The target is an HxlR family transcriptional regulator from Bacillota.

Target sequence: MDPVKVCPRYEQAVQILGKKWTGLILRVLMTGKKRFCDFKASLPEMSDRMLSERLKELEEAGILVRHVRDTRPVLIEYELTEKGRALEPVVAAIQAWADRWCDGVASHAPDGDAGGRPAGPGGPSDDDAGHPWAGTGRPSDEAPAETAR

Starting minibinder: NEEEEDLKEMKNYMADIYMVGPGNEDEMEEQLKELLKKFGKKGKKLFKKVLKILEKNGDKNLKVFKKFLKKIQ

Every structure and outcome here is computed, and none was measured in an experiment.

Step 1 changes the binder from E to N at position 4, L to M at position 54 and K to I at position 56. Only L54, in helix 3, has a steady partner, the target's W133. Does this variant hold onto the target as well as the starting design?

Prediction: Yes, about as well. The binder shifts, and none of the new residues makes a lasting contact, suggesting that L54's packing is dispensable here. The starting design remains the best design so far.

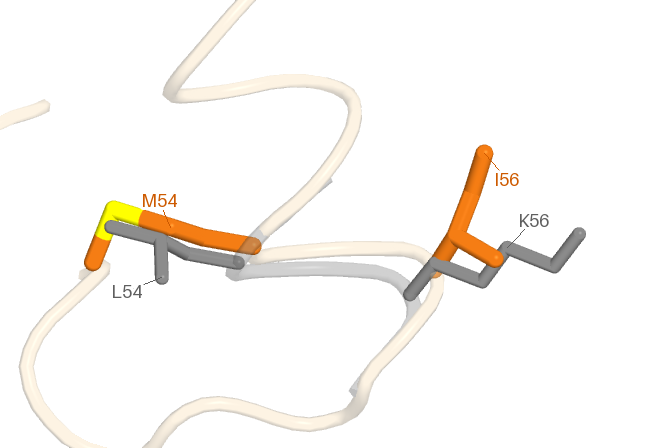
L to M at position 54 and K to I at position 56, with old side chains gray and new ones orange; target residues, blue elsewhere, are too distant to appear. The close-ups each come from a single predicted structure, whose polar contacts are dashed; a bond that most other predictions lack is treated as absent in the text.

Step 2 is K to L at position 8, where the helix 1 lysine has no regular partner on the target. Would you say this pushes affinity up or down?

Prediction: Neither, it seems. The leucine finds no partner either. As the binder moves, its D16 loses a hydrogen bond to the backbone of target I76, and its V20 leaves target V74. The mutation is set aside.

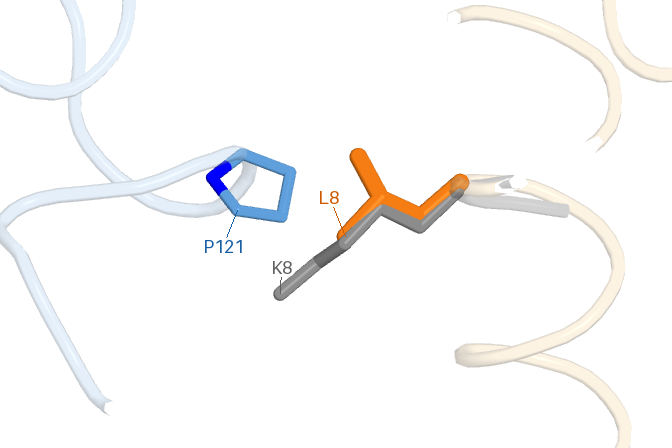
K to L at position 8, with the target's P121.

Step 3 combines N to K at position 1, Y to F at position 13 and I to V at position 17. The binder's Y13 rests against target P73, V74 and L75, its I17 grazes the first two, and its N1 makes no steady contact. How would binding shift?

Prediction: It would likely weaken. The variant cannot be placed reliably on the target. Losing the tyrosine's hydroxyl or trimming the isoleucine could loosen the fit, but their effects can't be separated.

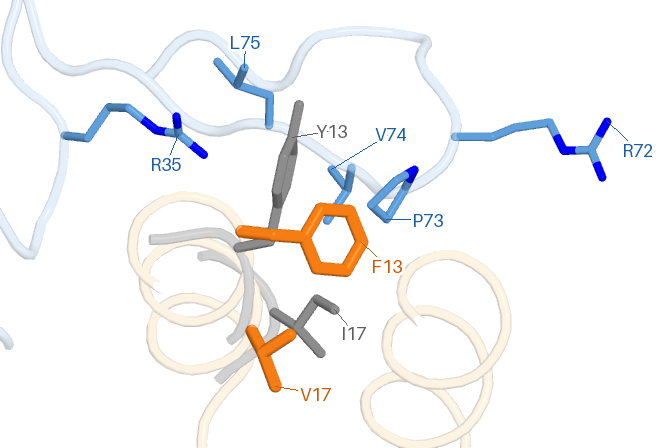
Y to F at position 13 and I to V at position 17, near target R35, P73, V74 and L75.

Step 4 brings E to N at position 2, I to K at position 17 and I to V at position 53. Of these, only I17 reaches the target, brushing its P73 and V74. Does this make the binder stickier?

Prediction: No, less sticky. No dependable binding arrangement emerges. A charged lysine may sit poorly beside that nonpolar stretch of loop, although the other mutations could contribute.

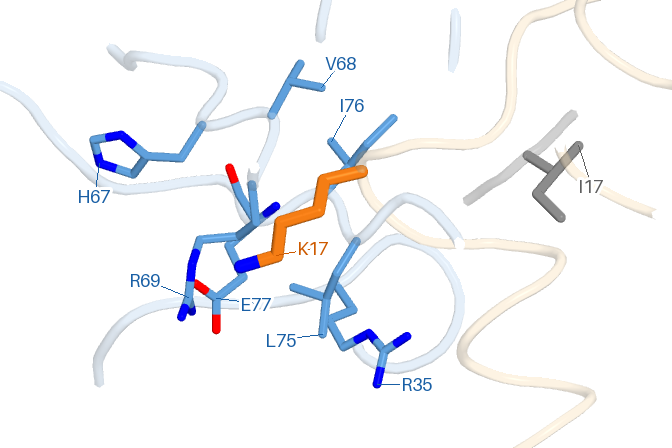
I to K at position 17, with target residues including V68, L75 and I76.

Step 5 is E to H at position 4, a helix 1 site with no consistent target contact. True or false: would this favor binding relative to the best design so far?

Prediction: False; binding would be about the same. The histidine also stays out of the interface, while the binder resettles and its D16 stops packing against target I76. The starting design stays.

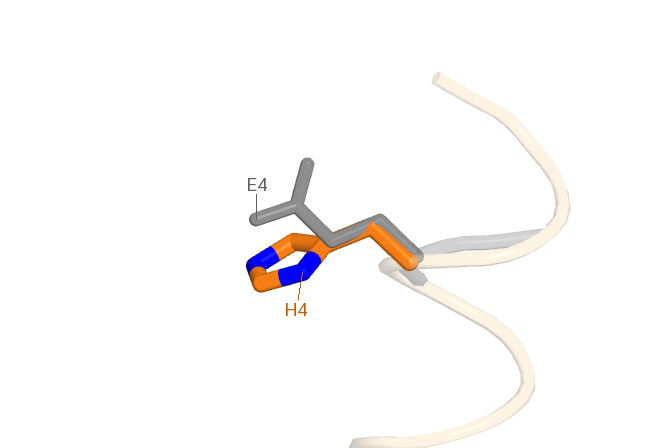
E to H at position 4, with no target residue near enough to draw.

Step 6 makes D to Y at position 16, V to M at position 20 and K to N at position 45. The binder's D16 forms a salt bridge with target R35, lies against target L75 and I76, and hydrogen bonds to the latter's backbone. Its V20 touches target V74, and its K45 has no steady partner. Would this be a step backward?

Prediction: Yes, binding worsens. The binder's placement becomes uncertain. Trading a small, charged aspartate for a bulky ring is a plausible cause, though this step doesn't isolate it.

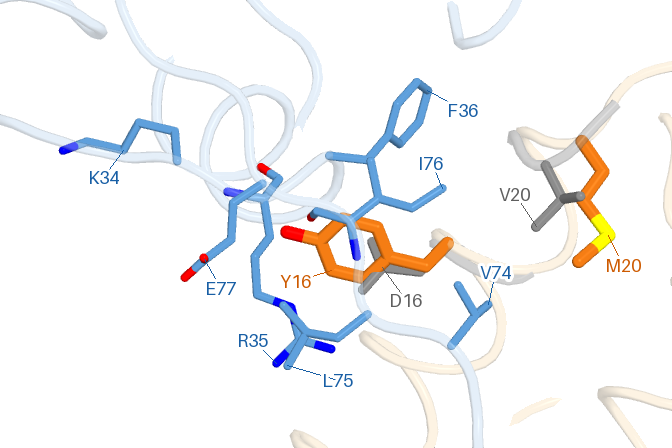
D to Y at position 16 and V to M at position 20, beside target R35, V74, L75 and I76.

Step 7 is K to Q at position 11, where the helix 1 lysine leans on the target's C37 and W133. Does the variant still hold on as well as before?

Prediction: No, it holds on less well, and it finds no convincing position on the target. Glutamine is shorter and neutral, so lysine's reach, its positive charge or both probably matter.

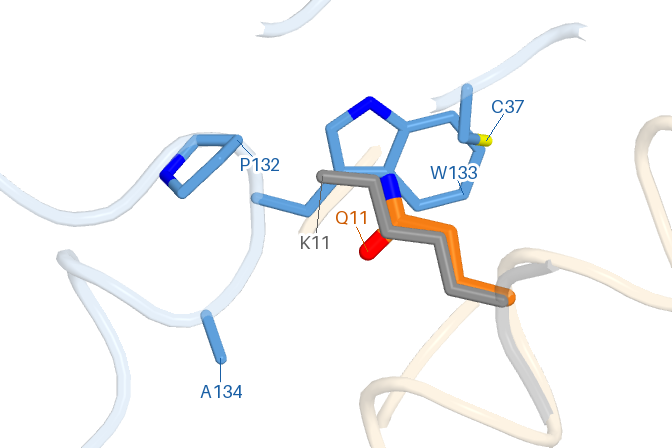
K to Q at position 11, with target C37, P132 and W133.

Step 8 is E to W at position 34, replacing a helix 2 glutamate that lies against target R72. In your opinion, does affinity go up or down?

Prediction: Apparently neither. The tryptophan covers target R72 and P73, but the binder shifts and its V20 loses target V74. Gain and loss may cancel, and the mutation is not kept.

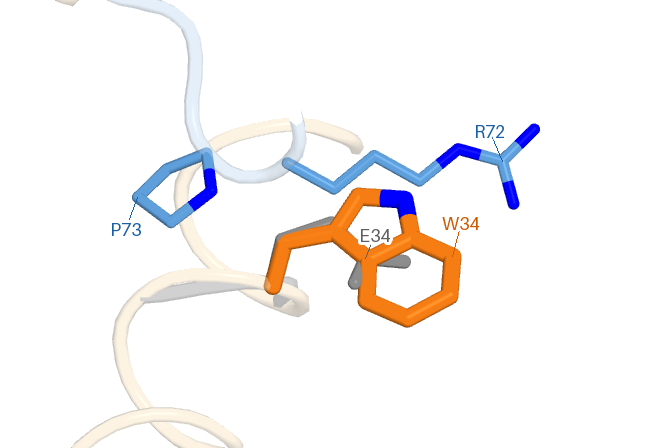
E to W at position 34, next to target R72 and P73.

Step 9 is N to S at position 12, where the helix 1 asparagine presses against target R35 and C37. How would binding respond?

Prediction: It would probably strengthen. Serine only skims those residues, so added contact doesn't explain the gain. Perhaps a smaller side chain lets the helix settle more comfortably. This becomes the best design so far.

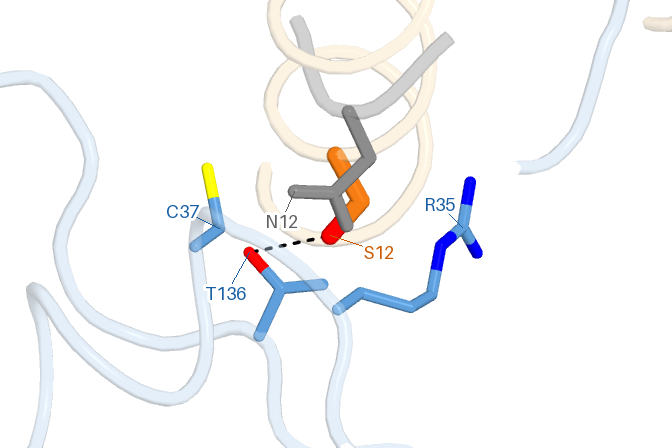
N to S at position 12, with target R35, C37 and T136.

Step 10 is Q to L at position 31. This helix 2 glutamine touches target P73 and V74 and hydrogen bonds to the valine's backbone. Does leucine make the binder stickier?

Prediction: No, far less sticky, with no trustworthy binding geometry. Leucine is similar in size but its side chain cannot hydrogen bond, which points to that backbone bond as an anchor.

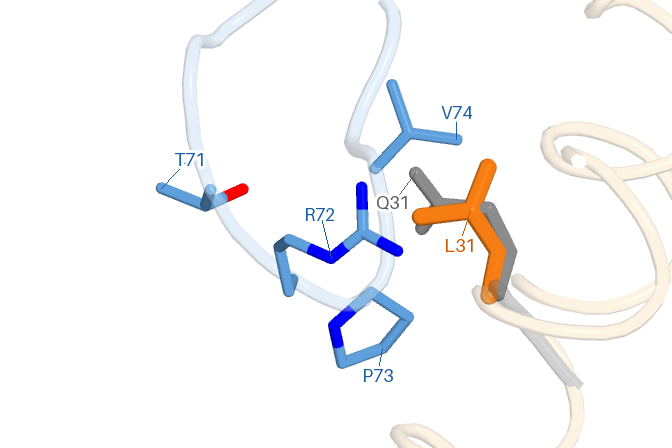
Q to L at position 31, beside target T71, R72, P73 and V74.

Step 11 alters helix 1 with K to L at position 8, A to M at position 15 and M to E at position 19. The binder's K8 has no steady partner, its A15 meets target F36 and W133, and its M19 touches that F36 and makes a backbone hydrogen bond to target R66. True or false: would this trio favor binding?

Prediction: True. The binder moves so that its L8 nestles against target K40 and A41, and its M15 keeps the alanine's partners. Its E19 forms a salt bridge with target R66 and touches target I76.

Elsewhere, binder S12 packs against target C37 and hydrogen bonds to its backbone, while binder Q31 leaves target P73. The target's D48 gains a salt bridge with binder K11 and is no longer near the like-charged binder D59. Better charge pairing probably helps, but no single mutation earns the credit, and the leucine alone made no clear difference in the starting design. All three are carried forward.

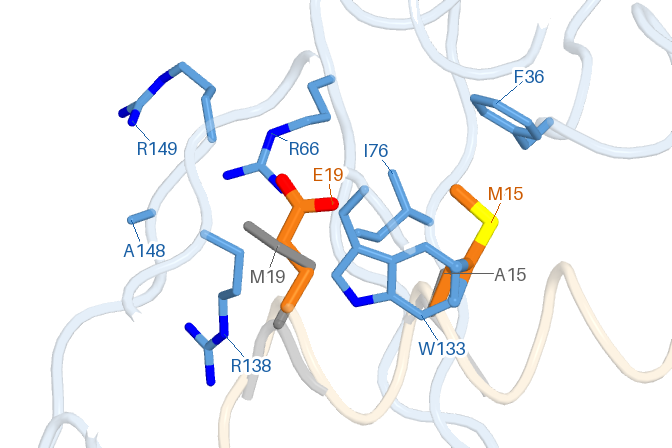
M to E at position 19 and A to M at position 15, with target F36, R66, I76 and W133.

Step 12 is K to M at position 38, where the helix 2 lysine rests on target P73. Would this set the binder back?

Prediction: No, it is more like standing still. Methionine meets the same proline, suggesting that a long side chain serves with or without a charge. Binder E9 loses a salt bridge with target R35, and binder M15 leaves target W133. The lysine stays.

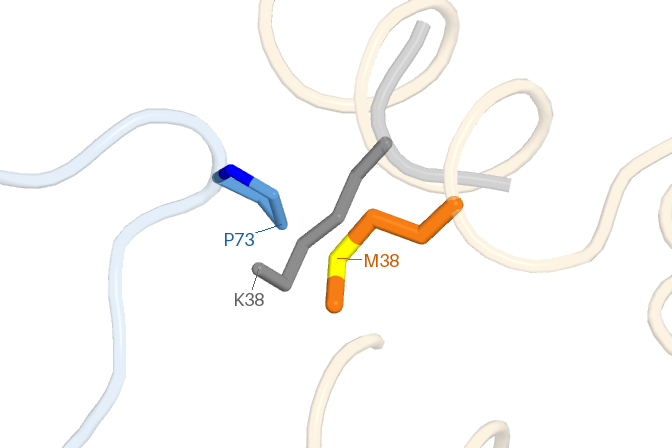
K to M at position 38, with target P73.

Step 13 is D to S at position 16. In the best design so far, this aspartate lies against target L75 and I76 and hydrogen bonds to the latter's backbone. Does the serine variant hold on as well?

Prediction: No, far less well. Serine keeps those contacts, while binder Y13 leaves target R35 and binder E19 adds packing against target R66. These changes don't readily explain so large a drop. The aspartate's negative charge near target R35 may matter.

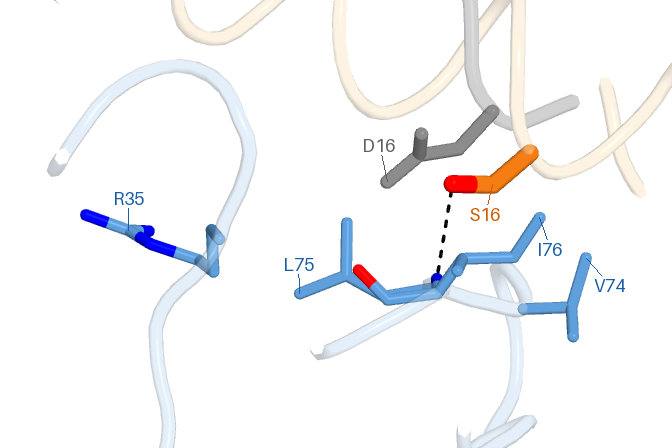
D to S at position 16, among target R35, V74, L75 and I76.

Step 14 is G to Y at position 21, in the loop after helix 1, where glycine only just reaches target R138. Which way do you think affinity moves?

Prediction: Up. The tyrosine settles against target V74, probably covering nonpolar surface that glycine, with no side chain, cannot. The mutation joins the best design so far.

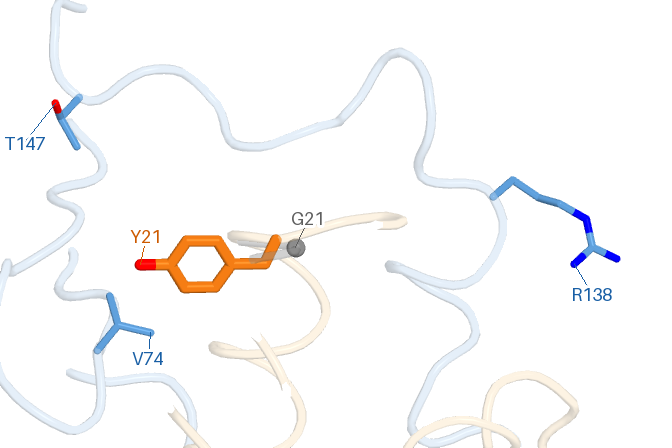
G to Y at position 21, with target V74, R138 and T147.

Step 15 combines D to W at position 16, Q to V at position 31 and L to I at position 54. The binder's D16 and Q31 hydrogen bond to the backbones of target I76 and V74 respectively, and its L54 touches target W133. How would binding shift?

Prediction: It would likely weaken sharply. No reliable complex emerges. Both hydrogen bonding residues give way to largely nonpolar ones, which fits the earlier losses at those positions, though the blame can't be apportioned.

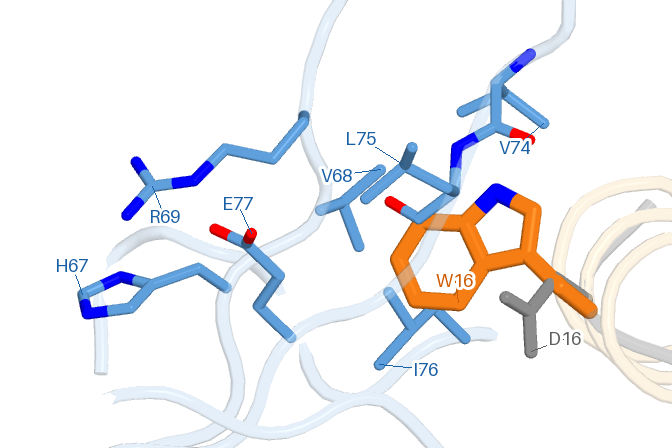
D to W at position 16, near target V68, V74, L75 and I76.

Step 16 is D to Y at position 16 alone, replacing the aspartate that sits against target L75 and I76. Does this make the binder stickier?

Prediction: No, much less sticky. The binder has no well-defined seat on the target. The ring may crowd the site, but since small serine also fares badly, the lost carboxylate is the likelier common cause.

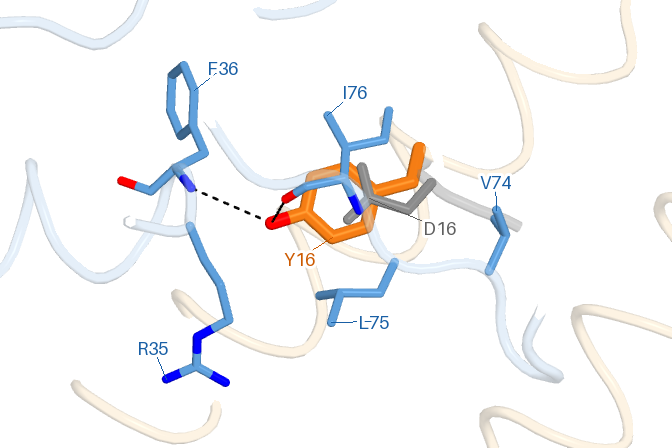
D to Y at position 16, with target R35, F36, L75 and I76.

The best design overall comes from step 14 and is predicted to bind far better than the start, with a confidently modelled interface. It carries K to L at position 8, N to S at position 12, A to M at position 15, M to E at position 19 and G to Y at position 21.

Final sequence: NEEEEDLLEMKSYMMDIYEVYPGNEDEMEEQLKELLKKFGKKGKKLFKKVLKILEKNGDKNLKVFKKFLKKIQ

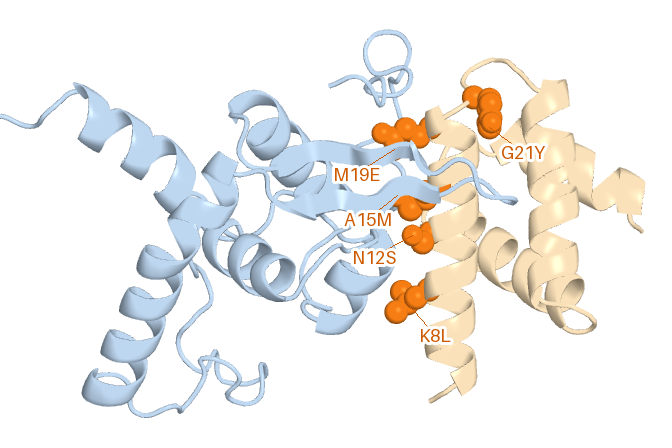
The final complex, with the target pale blue, the binder pale orange and the side chains that differ from the start as orange spheres.

The predictions favor a binder that grips the target's P73 to I76 stretch with polar anchors surrounded by packing. On the binder, that means aspartate at 16 and glutamine at 31 to bond to the target's backbone, with Y13, V20, Y21 and L35 covering the nonpolar side chains. Along helix 1 they favor a small serine at 12 and lysine at 11, opposite target D48. They also favor, as a group, hydrophobic residues at 8 and 15 and a glutamate at 19 facing target R66.

Binder positions 4, 34 and 38 tolerate the substitutions tried, without predicted gain. The predictions argue against removing the charge at 11, putting a nonpolar residue at 31, or replacing the aspartate at 16, whether with something small or something bulky.